How does a binder grip a surface where acidic side chains, an arginine and exposed backbone lie among small nonpolar patches? Polar groups need new partners when they give up water, while nonpolar ones need a close fit. Ribonuclease P protein component 2 poses this problem to a nanobody. Every structure and binding verdict here comes from computation, not measurement.

The target is: MDKPRTLPPTLREKHRYIVFEIISEEPIEYEEFSKSVWLACLSFLGELKTSESEIKIIKNLFNPRTQQGVIRCRNDATEHVRAALSFITKIGEKNVIIKVLGITGTISSAKRKYLGFTDLSNFERLGEEE

The starting nanobody is: QVQLQESGGGLVQAGGSLRLSCAASGRISGIKQMGWYRQAPGKERELVATILYTGYANYADSVRGRFTIARDNAKNTVYLQMNSLNPEDTAVYYCNALARYGGGPAYKDYWGQGTQVTVSS

Backbone model:
């Protein structure tokens, strides 16, 4: 009989959140970035591994002014997705570098640590969703 | 904190020119973007122009061709050259900077106090 599921939350989580910033001379639009990420993942990992990675470029966390955002993937795909991101050097005709700022186990942590959200300074003091 | 200080506003006749300046100071570890917004009485604040640290500029349609934004990264200063002014350009002009305070990766918006530009006919 296996042990009960009493592992810490970070060990039980099936997803990871890669926090990124796009470094480019001109701003990159979400749709352009999203397409480039998908193409890089398909090219680097192939269709099967990409499908299994449960990748989502989270649109409502992409900030077009800061060029920062979050990519969700499975916990066991994190390094593969990071590697795929490192091969993206052009989007359209624009030279880019995709900088990984950090990787977190929750969206709440990504927001707090890297994206400048401060739950405690606003009327969202519930904290239970993050 | 990051503070923004505007200067250069005033009263000018239609067809005239003004040059606005805005300097950012404080514990700044990086400024990704600076810009100008304006607010006329009874209207919402609107974008006038922005400029990235790379020099990439964007303008509102209403000012394109008449206004020029420029940036001196060494001085953390942004300029707005306003030519061919008309009474519809009358507003309070606000400087904005998207900047990092301290050493963290997060950007925040900082705003100046505003400077009045009045264009008389």
């Amino acid at each position: 009989m296996d042990k009960p599921r009493t592992l810490p939350p970070t060990l039980r989580e099936k997803h990871r959140y890669i926090v990124f910033e796009i470094i480019s001379e001109e701003p990159i639009e979400y749709e352009e970035f999203s397409k480039s990420v998908w193409l890089a993942c398909l090219s680097f990992l192939g269709e099967l591994k990409t499908s299994e990675s449960e990748i989502k470029i989270i649109k409502n966390l992409f900030n077009p002014r800061t060029q920062q955002g979050v990519i969700r993937c499975r916990n066991d795909a994190t390094e593969h997705v990071r590697a795929a991101l490192s091969f993206i050097t052009k989007i359209g005709e624009k030279n880019v570098i995709i900088k990984v700022l950090g990787i977190t186990g929750t969206i709440s942590s990504a927001k707090r640590k890297y994206l400048g959200f401060t739950d405690l300074s606003n009327f969202e003091r519930l904290g239970e969703e993050e | 904190q990051v503070q923004l200080q505007e200067s250069g506003g005033g009263l000018v006749q239609a067809g005239g020119s003004l040059r606005l300046s805005c300097a950012a100071s404080g514990r700044i570890s990086g400024i990704k973007q600076m810009g100008w917004y304006r607010q006329a009485p009874g209207k919402e604040r609107e974008l006038v122009a922005t400029i990235l640290y790379t020099g990439y500029a964007n303008y509102a349609d209403s000012v394109r061709g008449r206004f020029t934004i420029a940036r001196d990264n060494a001085k953390n200063t942004v300029y707005l050259q306003m030519n061919s002014l008309n009474p519809e350009d009358t507003a309070v002009y606000y400087c904005n900077a998207l900047a990092r305070y301290g050493g963290g990766p997060a950007y925040k918006d900082y705003w100046g106090q505003g400077t009045q530009v009045t264009v008389s006919s």

Numbering runs sequentially along each chain, not by an antibody scheme. At the start, the binder's Lys32 and Arg100 form salt bridges with target Glu21, and its Asp109 pairs with target Arg65. Its CDR2 loop lies against target Glu25 to Pro27, while CDR3 reaches target Tyr114. Edited residues always belong to the binder.

Does Leu52Trp in CDR2 weaken the interaction with the target? No, the predicted interaction tightens. Leucine rests only against target Pro27, whereas tryptophan also covers Glu25, Glu26 and Gln67, and binder Tyr53 gains a hydrogen bond to the target's Ser24 backbone. The broad indole probably suits the carbon-bearing parts of these residues. This variant becomes the current lead.

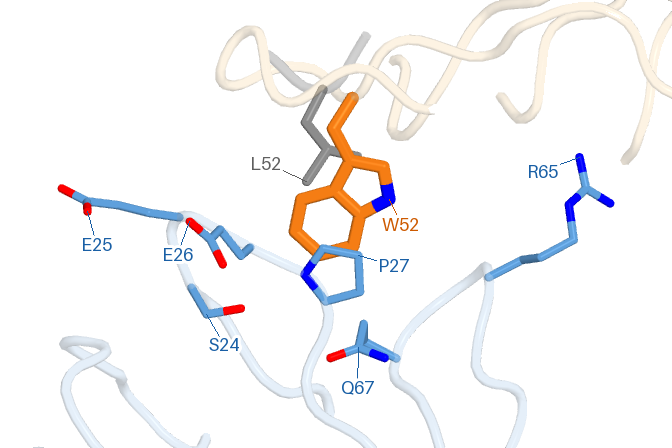
Leu52Trp near target Glu25, Glu26, Pro27 and Gln67, with the old side chain gray, the new one orange and target residues blue. Only one of the repeated predictions is pictured each time, with dashes for its possible hydrogen bonds; a bond that most other predictions lack is treated as absent in the text.

Can you tell whether Trp52Tyr, Thr54Trp and Lys108Asn together improve or worsen binding? They greatly worsen predicted binding, and no reliable pose emerges. In the current lead, Trp52 covers the target loop, Thr54 hydrogen-bonds to its Glu25 backbone, and Lys108 makes no steady contact. Crowding at 54 is plausible, but cannot be separated from the other edits.

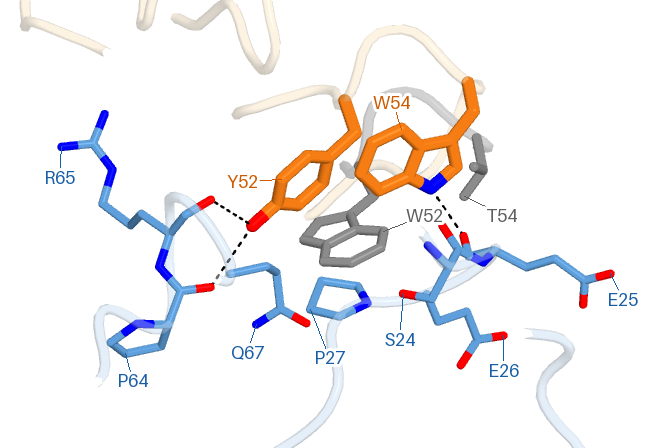
Trp52Tyr and Thr54Trp beside target Ser24 to Pro27.

What do Trp52Ser, Thr54Lys and Tyr56His, all in CDR2, do to affinity? They lower predicted affinity sharply. Ser52 and His56 only graze the loop that tryptophan and tyrosine cover. Lys54 lies against target Glu25 without threonine's hydrogen bond, and binder Tyr53 loses its bond too. A positive charge near this acidic loop apparently cannot make up for the lost fit.

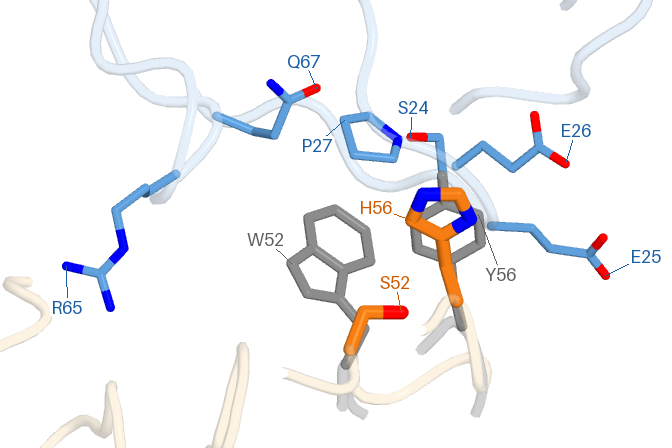
Trp52Ser and Tyr56His beside target Glu25, Glu26 and Pro27.

Do Trp52Arg, Tyr53Arg and Lys108Gly leave binding intact? No, they impair modelled binding. Arg52 touches target Pro27 and bonds to the Arg65 backbone, but lacks tryptophan's wider coverage. Arg53 and Gly108 find no steady partner, and binder Gln33 loses its bond to target Arg65. Neither new arginine forms a salt bridge with the nearby glutamates.

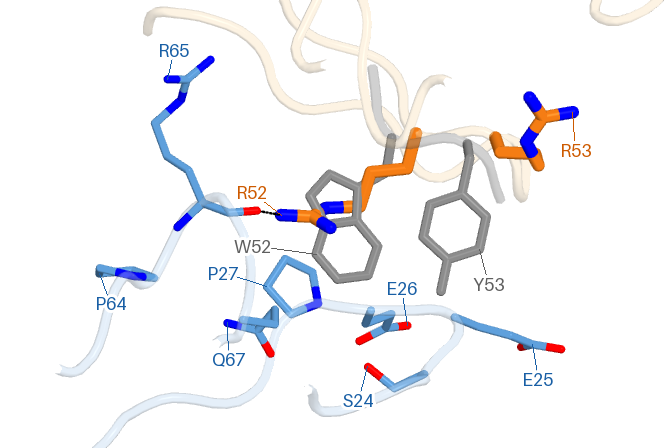
Trp52Arg and Tyr53Arg with target Ser24, Pro27 and Arg65.

How does a variant with Gln33Tyr, Thr54Tyr and Leu98Asp compare with the current lead? It is predicted to fall far short. Asp98 turns a packing contact with target Arg65 into a salt bridge, but Tyr33 gives up the hydrogen bond to that arginine, and Tyr54 the one to target Glu25. Binder Lys32, Trp52 and Tyr53 also shed contacts, so the losses probably outweigh the new pairing.

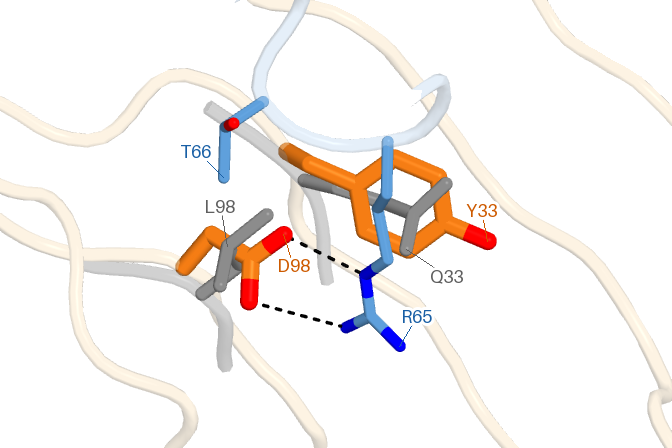
Leu98Asp and Gln33Tyr beside target Arg65 and Thr66.

Do Thr54Ser, Gly102Ile and Pro105Tyr weaken the interaction? No, the computed interaction strengthens, and all three edits are carried forward. Ser54 preserves the bond to the target's Glu25 backbone, while position 102 still has no steady contact. In CDR3, Tyr105 keeps proline's backbone bond to target Gln68 and its contact with Tyr114, and also reaches target Leu101. That added nonpolar contact may help, though this variant does not isolate it.

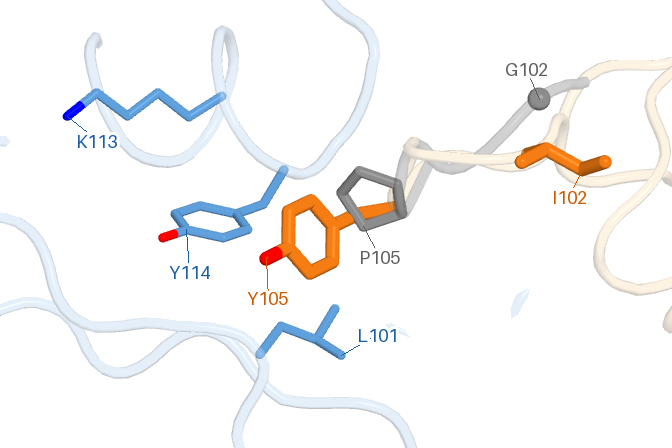
Pro105Tyr and Gly102Ile with target Leu101, Lys113 and Tyr114.

Do Arg100Ser, Tyr105Glu and Ala106His in CDR3 improve or worsen binding? They worsen it greatly in the prediction. Ser100 loses the salt bridge to target Glu21, and Glu105 only skims the surface. His106 trades alanine's contact with target Leu115 for neighboring contacts, including hydrogen bonds to the Arg112 and Lys113 backbone, which apparently do not compensate.

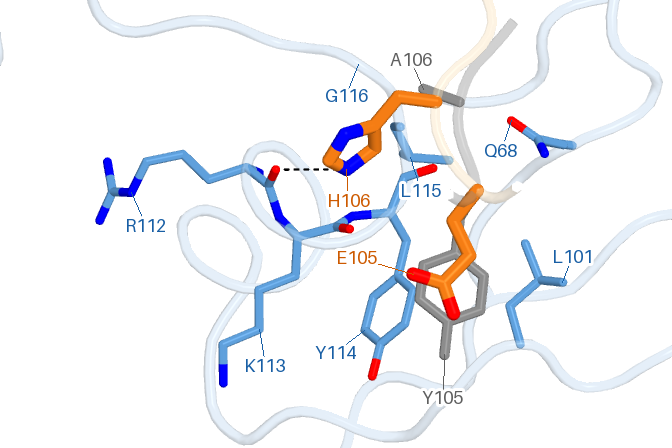
Ala106His and Tyr105Glu near target Leu101 and Arg112 to Gly116.

What happens to affinity with Lys32Ser, Ser54Asn and Ala106Lys? Predicted affinity drops steeply, and the variant has no trustworthy pose. In the current lead, Lys32 of CDR1 pairs with target Glu21 and bonds to the backbone of Ile22 and Thr66. Short, neutral serine is unlikely to do that work, but enlarging positions 54 and 106 may also cost something.

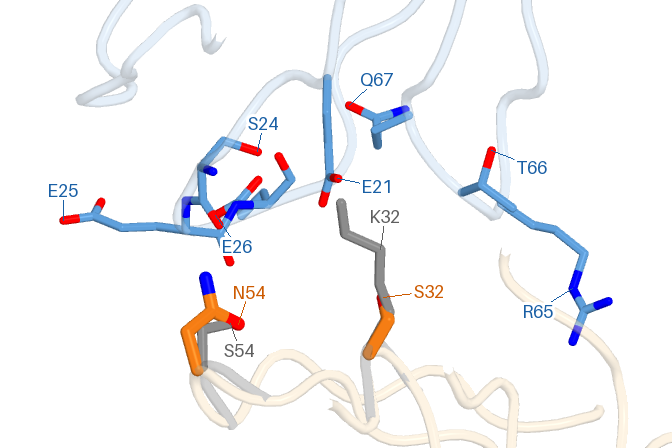
Lys32Ser and Ser54Asn laid onto the earlier design's pose, near target Glu21, Glu25 and Thr66.

Does binding stay intact after Leu98Val, Tyr105Asp and Asp109Lys? No, it is predicted to suffer badly. Without a dependable pose, we can reason only from the old contacts. The edits shorten the leucine against target Arg65 and Thr66, remove the ring against target Tyr114, and turn Arg65's acidic partner into a positive charge.

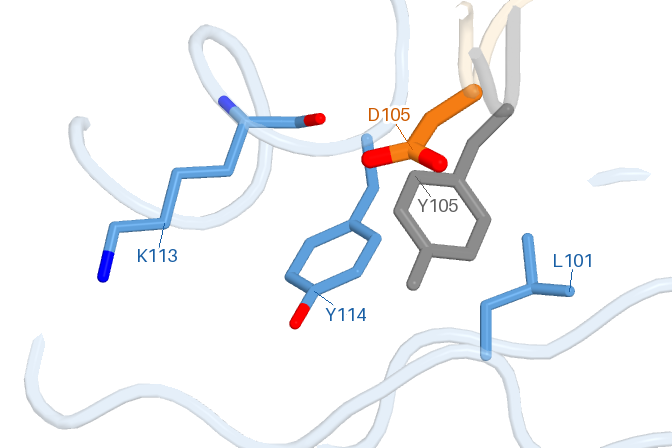
Tyr105Asp laid onto the earlier design's pose, near target Leu101 and Tyr114.

How does Ala106Pro alone measure up against the current lead? It is expected to bind less well. Alanine rests on target Leu115, whereas proline meets Tyr114 and Gly116 instead, and binder Trp52 picks up contact with target Glu25. Proline's constrained backbone may change how CDR3 sits.

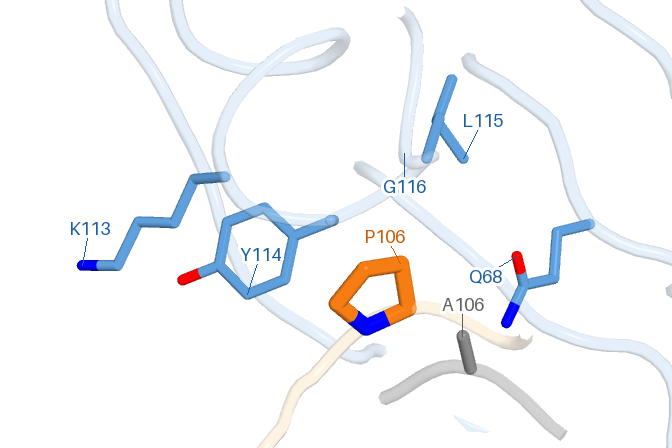
Ala106Pro beside target Tyr114, Leu115 and Gly116.

Do Tyr56Ser, Tyr105Glu and Ala106Val weaken the interaction? Yes, the modelled interaction is much weaker. Ser56 and Glu105 make only glancing contacts where the tyrosines sit snugly, and Val106 meets target Gly116 rather than Leu115. Binder Tyr53 and Tyr107 lose contacts too. Removing aromatic surface from both CDR2 and CDR3 probably contributes.

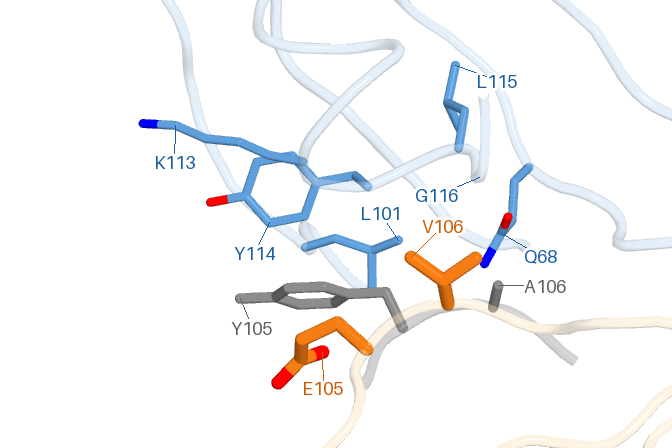
Tyr105Glu and Ala106Val near target Leu101 and Lys113 to Gly116.

Can you tell whether Lys32Tyr, Tyr107Asn and Asp109Gln help or harm binding? They harm predicted binding severely, leaving no credible pose. The edits remove the binder charges that pair Lys32 with target Glu21 and Asp109 with target Arg65. They also remove Tyr107, which bonds to Glu21 and lies against target Thr66 and Gln68. Any of these losses could matter.

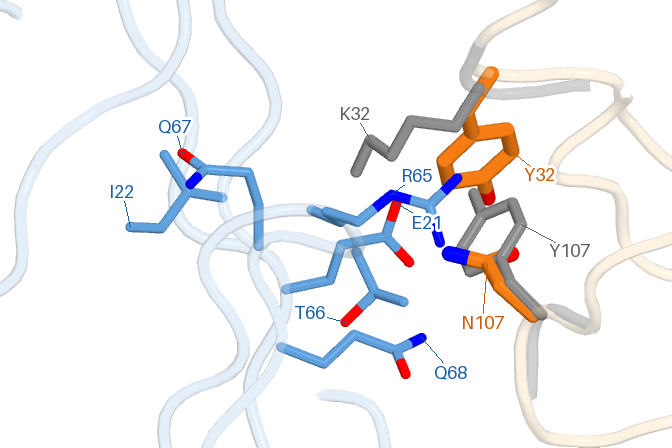
Lys32Tyr and Tyr107Asn laid onto the earlier design's pose, near target Glu21, Thr66 and Gln68.

What does Ala106Tyr do to affinity? It lowers the predicted affinity. Tyrosine keeps the contact with target Leu115 and adds Gly116, yet binder Tyr105 leaves target Leu101, and binder Lys32 and Tyr53 lose bonds to target Ile22 and Ser24. Accommodating the larger side chain seems to disturb the fit elsewhere.

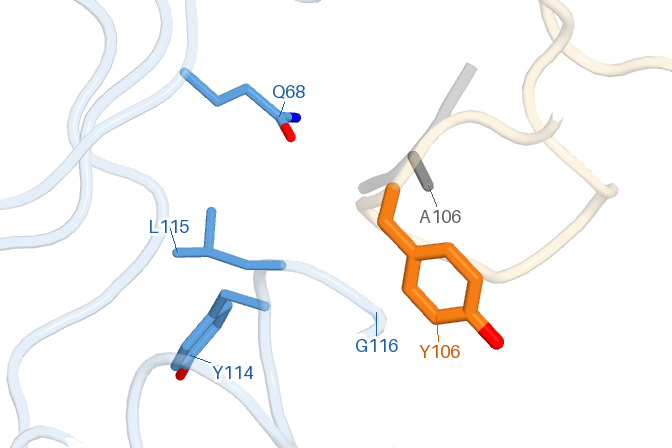
Ala106Tyr beside target Tyr114, Leu115 and Gly116.

Do Lys32Ala, Trp52Ser and Tyr105Gly leave binding intact? No, computed binding is far poorer, and the binder cannot be placed with confidence. Each CDR gives up a contacting side chain: the lysine at target Glu21, the indole at Pro27 and the phenol at Tyr114. Their separate costs cannot be read from this variant.

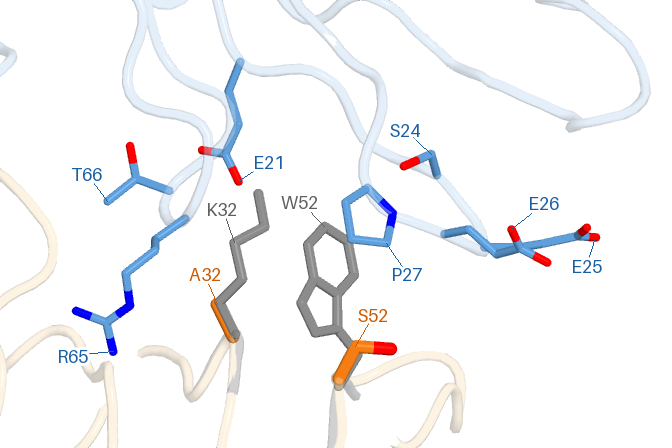
Lys32Ala and Trp52Ser laid onto the earlier design's pose, near target Glu21, Pro27 and Thr66.

How would you rate Tyr53Glu, Tyr56Val and Tyr107Val against the current lead? The variant is predicted to underperform it. Glu53 makes a backbone bond with target Glu25 in place of tyrosine's bond to Ser24, but brings like charges together. Val56 scarcely reaches target Glu26, and Val107 keeps target Thr66 and Gln68 while losing Glu21. Repulsion and lost aromatic contacts may outweigh the gains elsewhere.

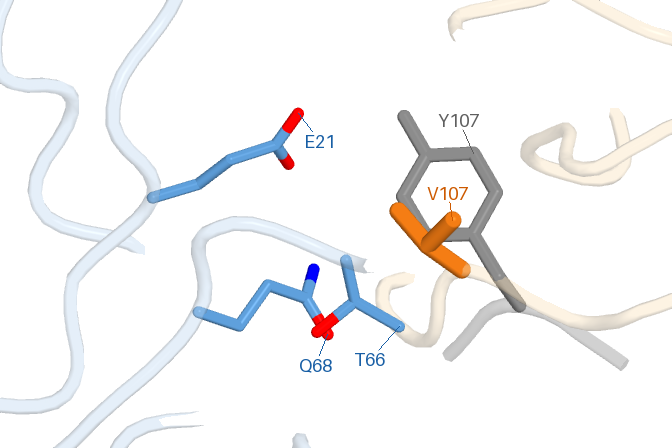
Tyr107Val with target Glu21, Thr66 and Gln68.

Do Tyr105Val, Ala106Ser and Asp109Glu weaken the interaction? Yes, the predicted weakening is large. Val105 still touches target Tyr114 but loses Leu101 and the Gln68 bond, and binder Arg100 parts from target Glu21. Glu109 preserves the salt bridge to target Arg65, and Ser106 swaps packing for bonds to the target's Tyr114 and Gly116 backbone, seemingly too little to compensate.

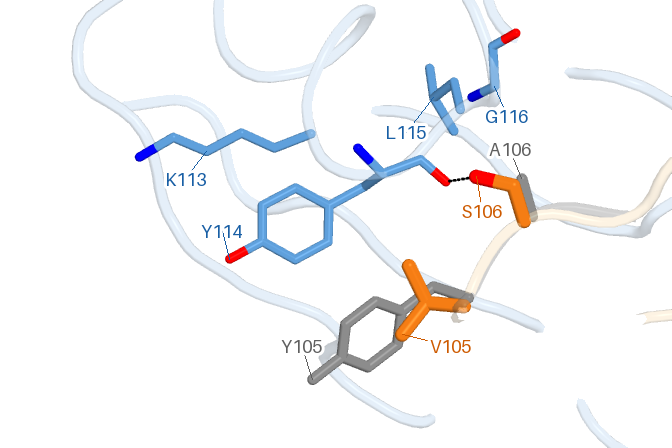
Tyr105Val and Ala106Ser near target Lys113 to Gly116, with the old binder laid onto the new pose.

Does Tyr105Ala improve or worsen binding? It worsens modelled binding. Alanine merely brushes target Lys113 and Tyr114, losing the packing against Leu101 and the backbone bond to Gln68. Because this edit stands alone, it shows that the tyrosine matters, probably by covering the nonpolar patch and steadying its own backbone.

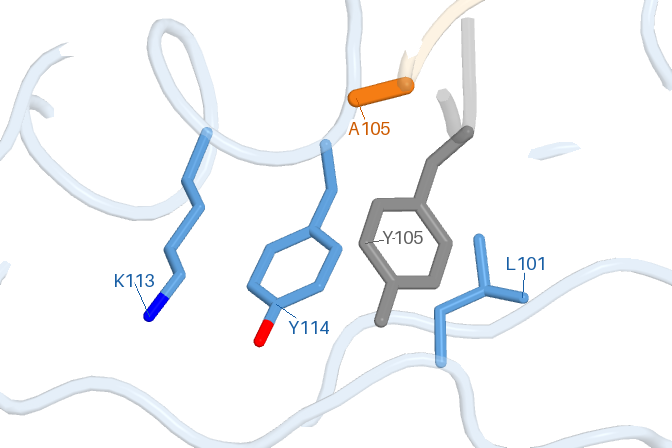
Tyr105Ala with target Leu101, Lys113 and Tyr114.

What do Gly30Asp in CDR1 and Tyr101Leu and Gly104Glu in CDR3 do to affinity? They raise predicted affinity, and all three are kept. None of these positions touches the target steadily, before or after. Binder Trp52 gains contact with target Glu25, while binder Lys32 loses its bond to target Ile22 and binder Tyr107 its packing against Glu21. These contacts do not explain the improvement.

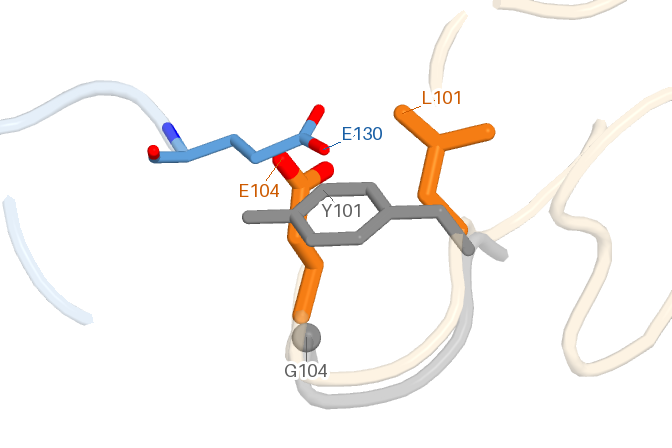
Gly104Glu and Tyr101Leu with target Glu130.

This variant is the best overall, predicted to bind far better than the start and with a confidently modelled interface. It carries Gly30Asp, Leu52Trp, Thr54Ser, Tyr101Leu, Gly102Ile, Gly104Glu and Pro105Tyr.

Its sequence is: QVQLQESGGGLVQAGGSLRLSCAASGRISDIKQMGWYRQAPGKERELVATIWYSGYANYADSVRGRFTIARDNAKNTVYLQMNSLNPEDTAVYYCNALARLIGEYAYKDYWGQGTQVTVSS

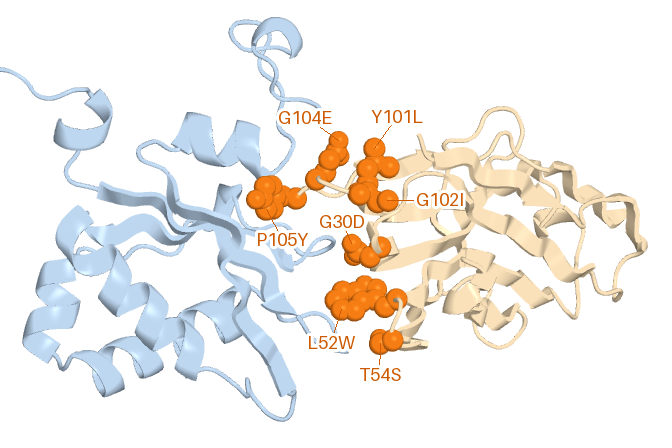
The final complex, with the target pale blue, the binder pale orange and side chains that differ from the start as orange spheres.

So what does this target want? The predictions favor aromatic packing around a set of paired charges. The clearest cases are binder Trp52 over the target's Glu25 to Pro27 loop and binder Tyr105 against target Leu101 and Tyr114, each supported by a single edit. Evidence from combined edits favors keeping binder Tyr56 on that loop, binder Lys32, Arg100 and Tyr107 around target Glu21, and binder Gln33, Leu98 and an acidic residue at 109 around target Arg65.

The predictions also favor a small hydroxyl side chain at binder position 54 and alanine at 106. They argue against shrinking the contacting aromatics, replacing them with charges, removing salt-bridge partners, or putting a bulky or rigid residue at 106. On this surface, a new hydrogen bond or salt bridge seldom appears to repay the loss of an existing close fit.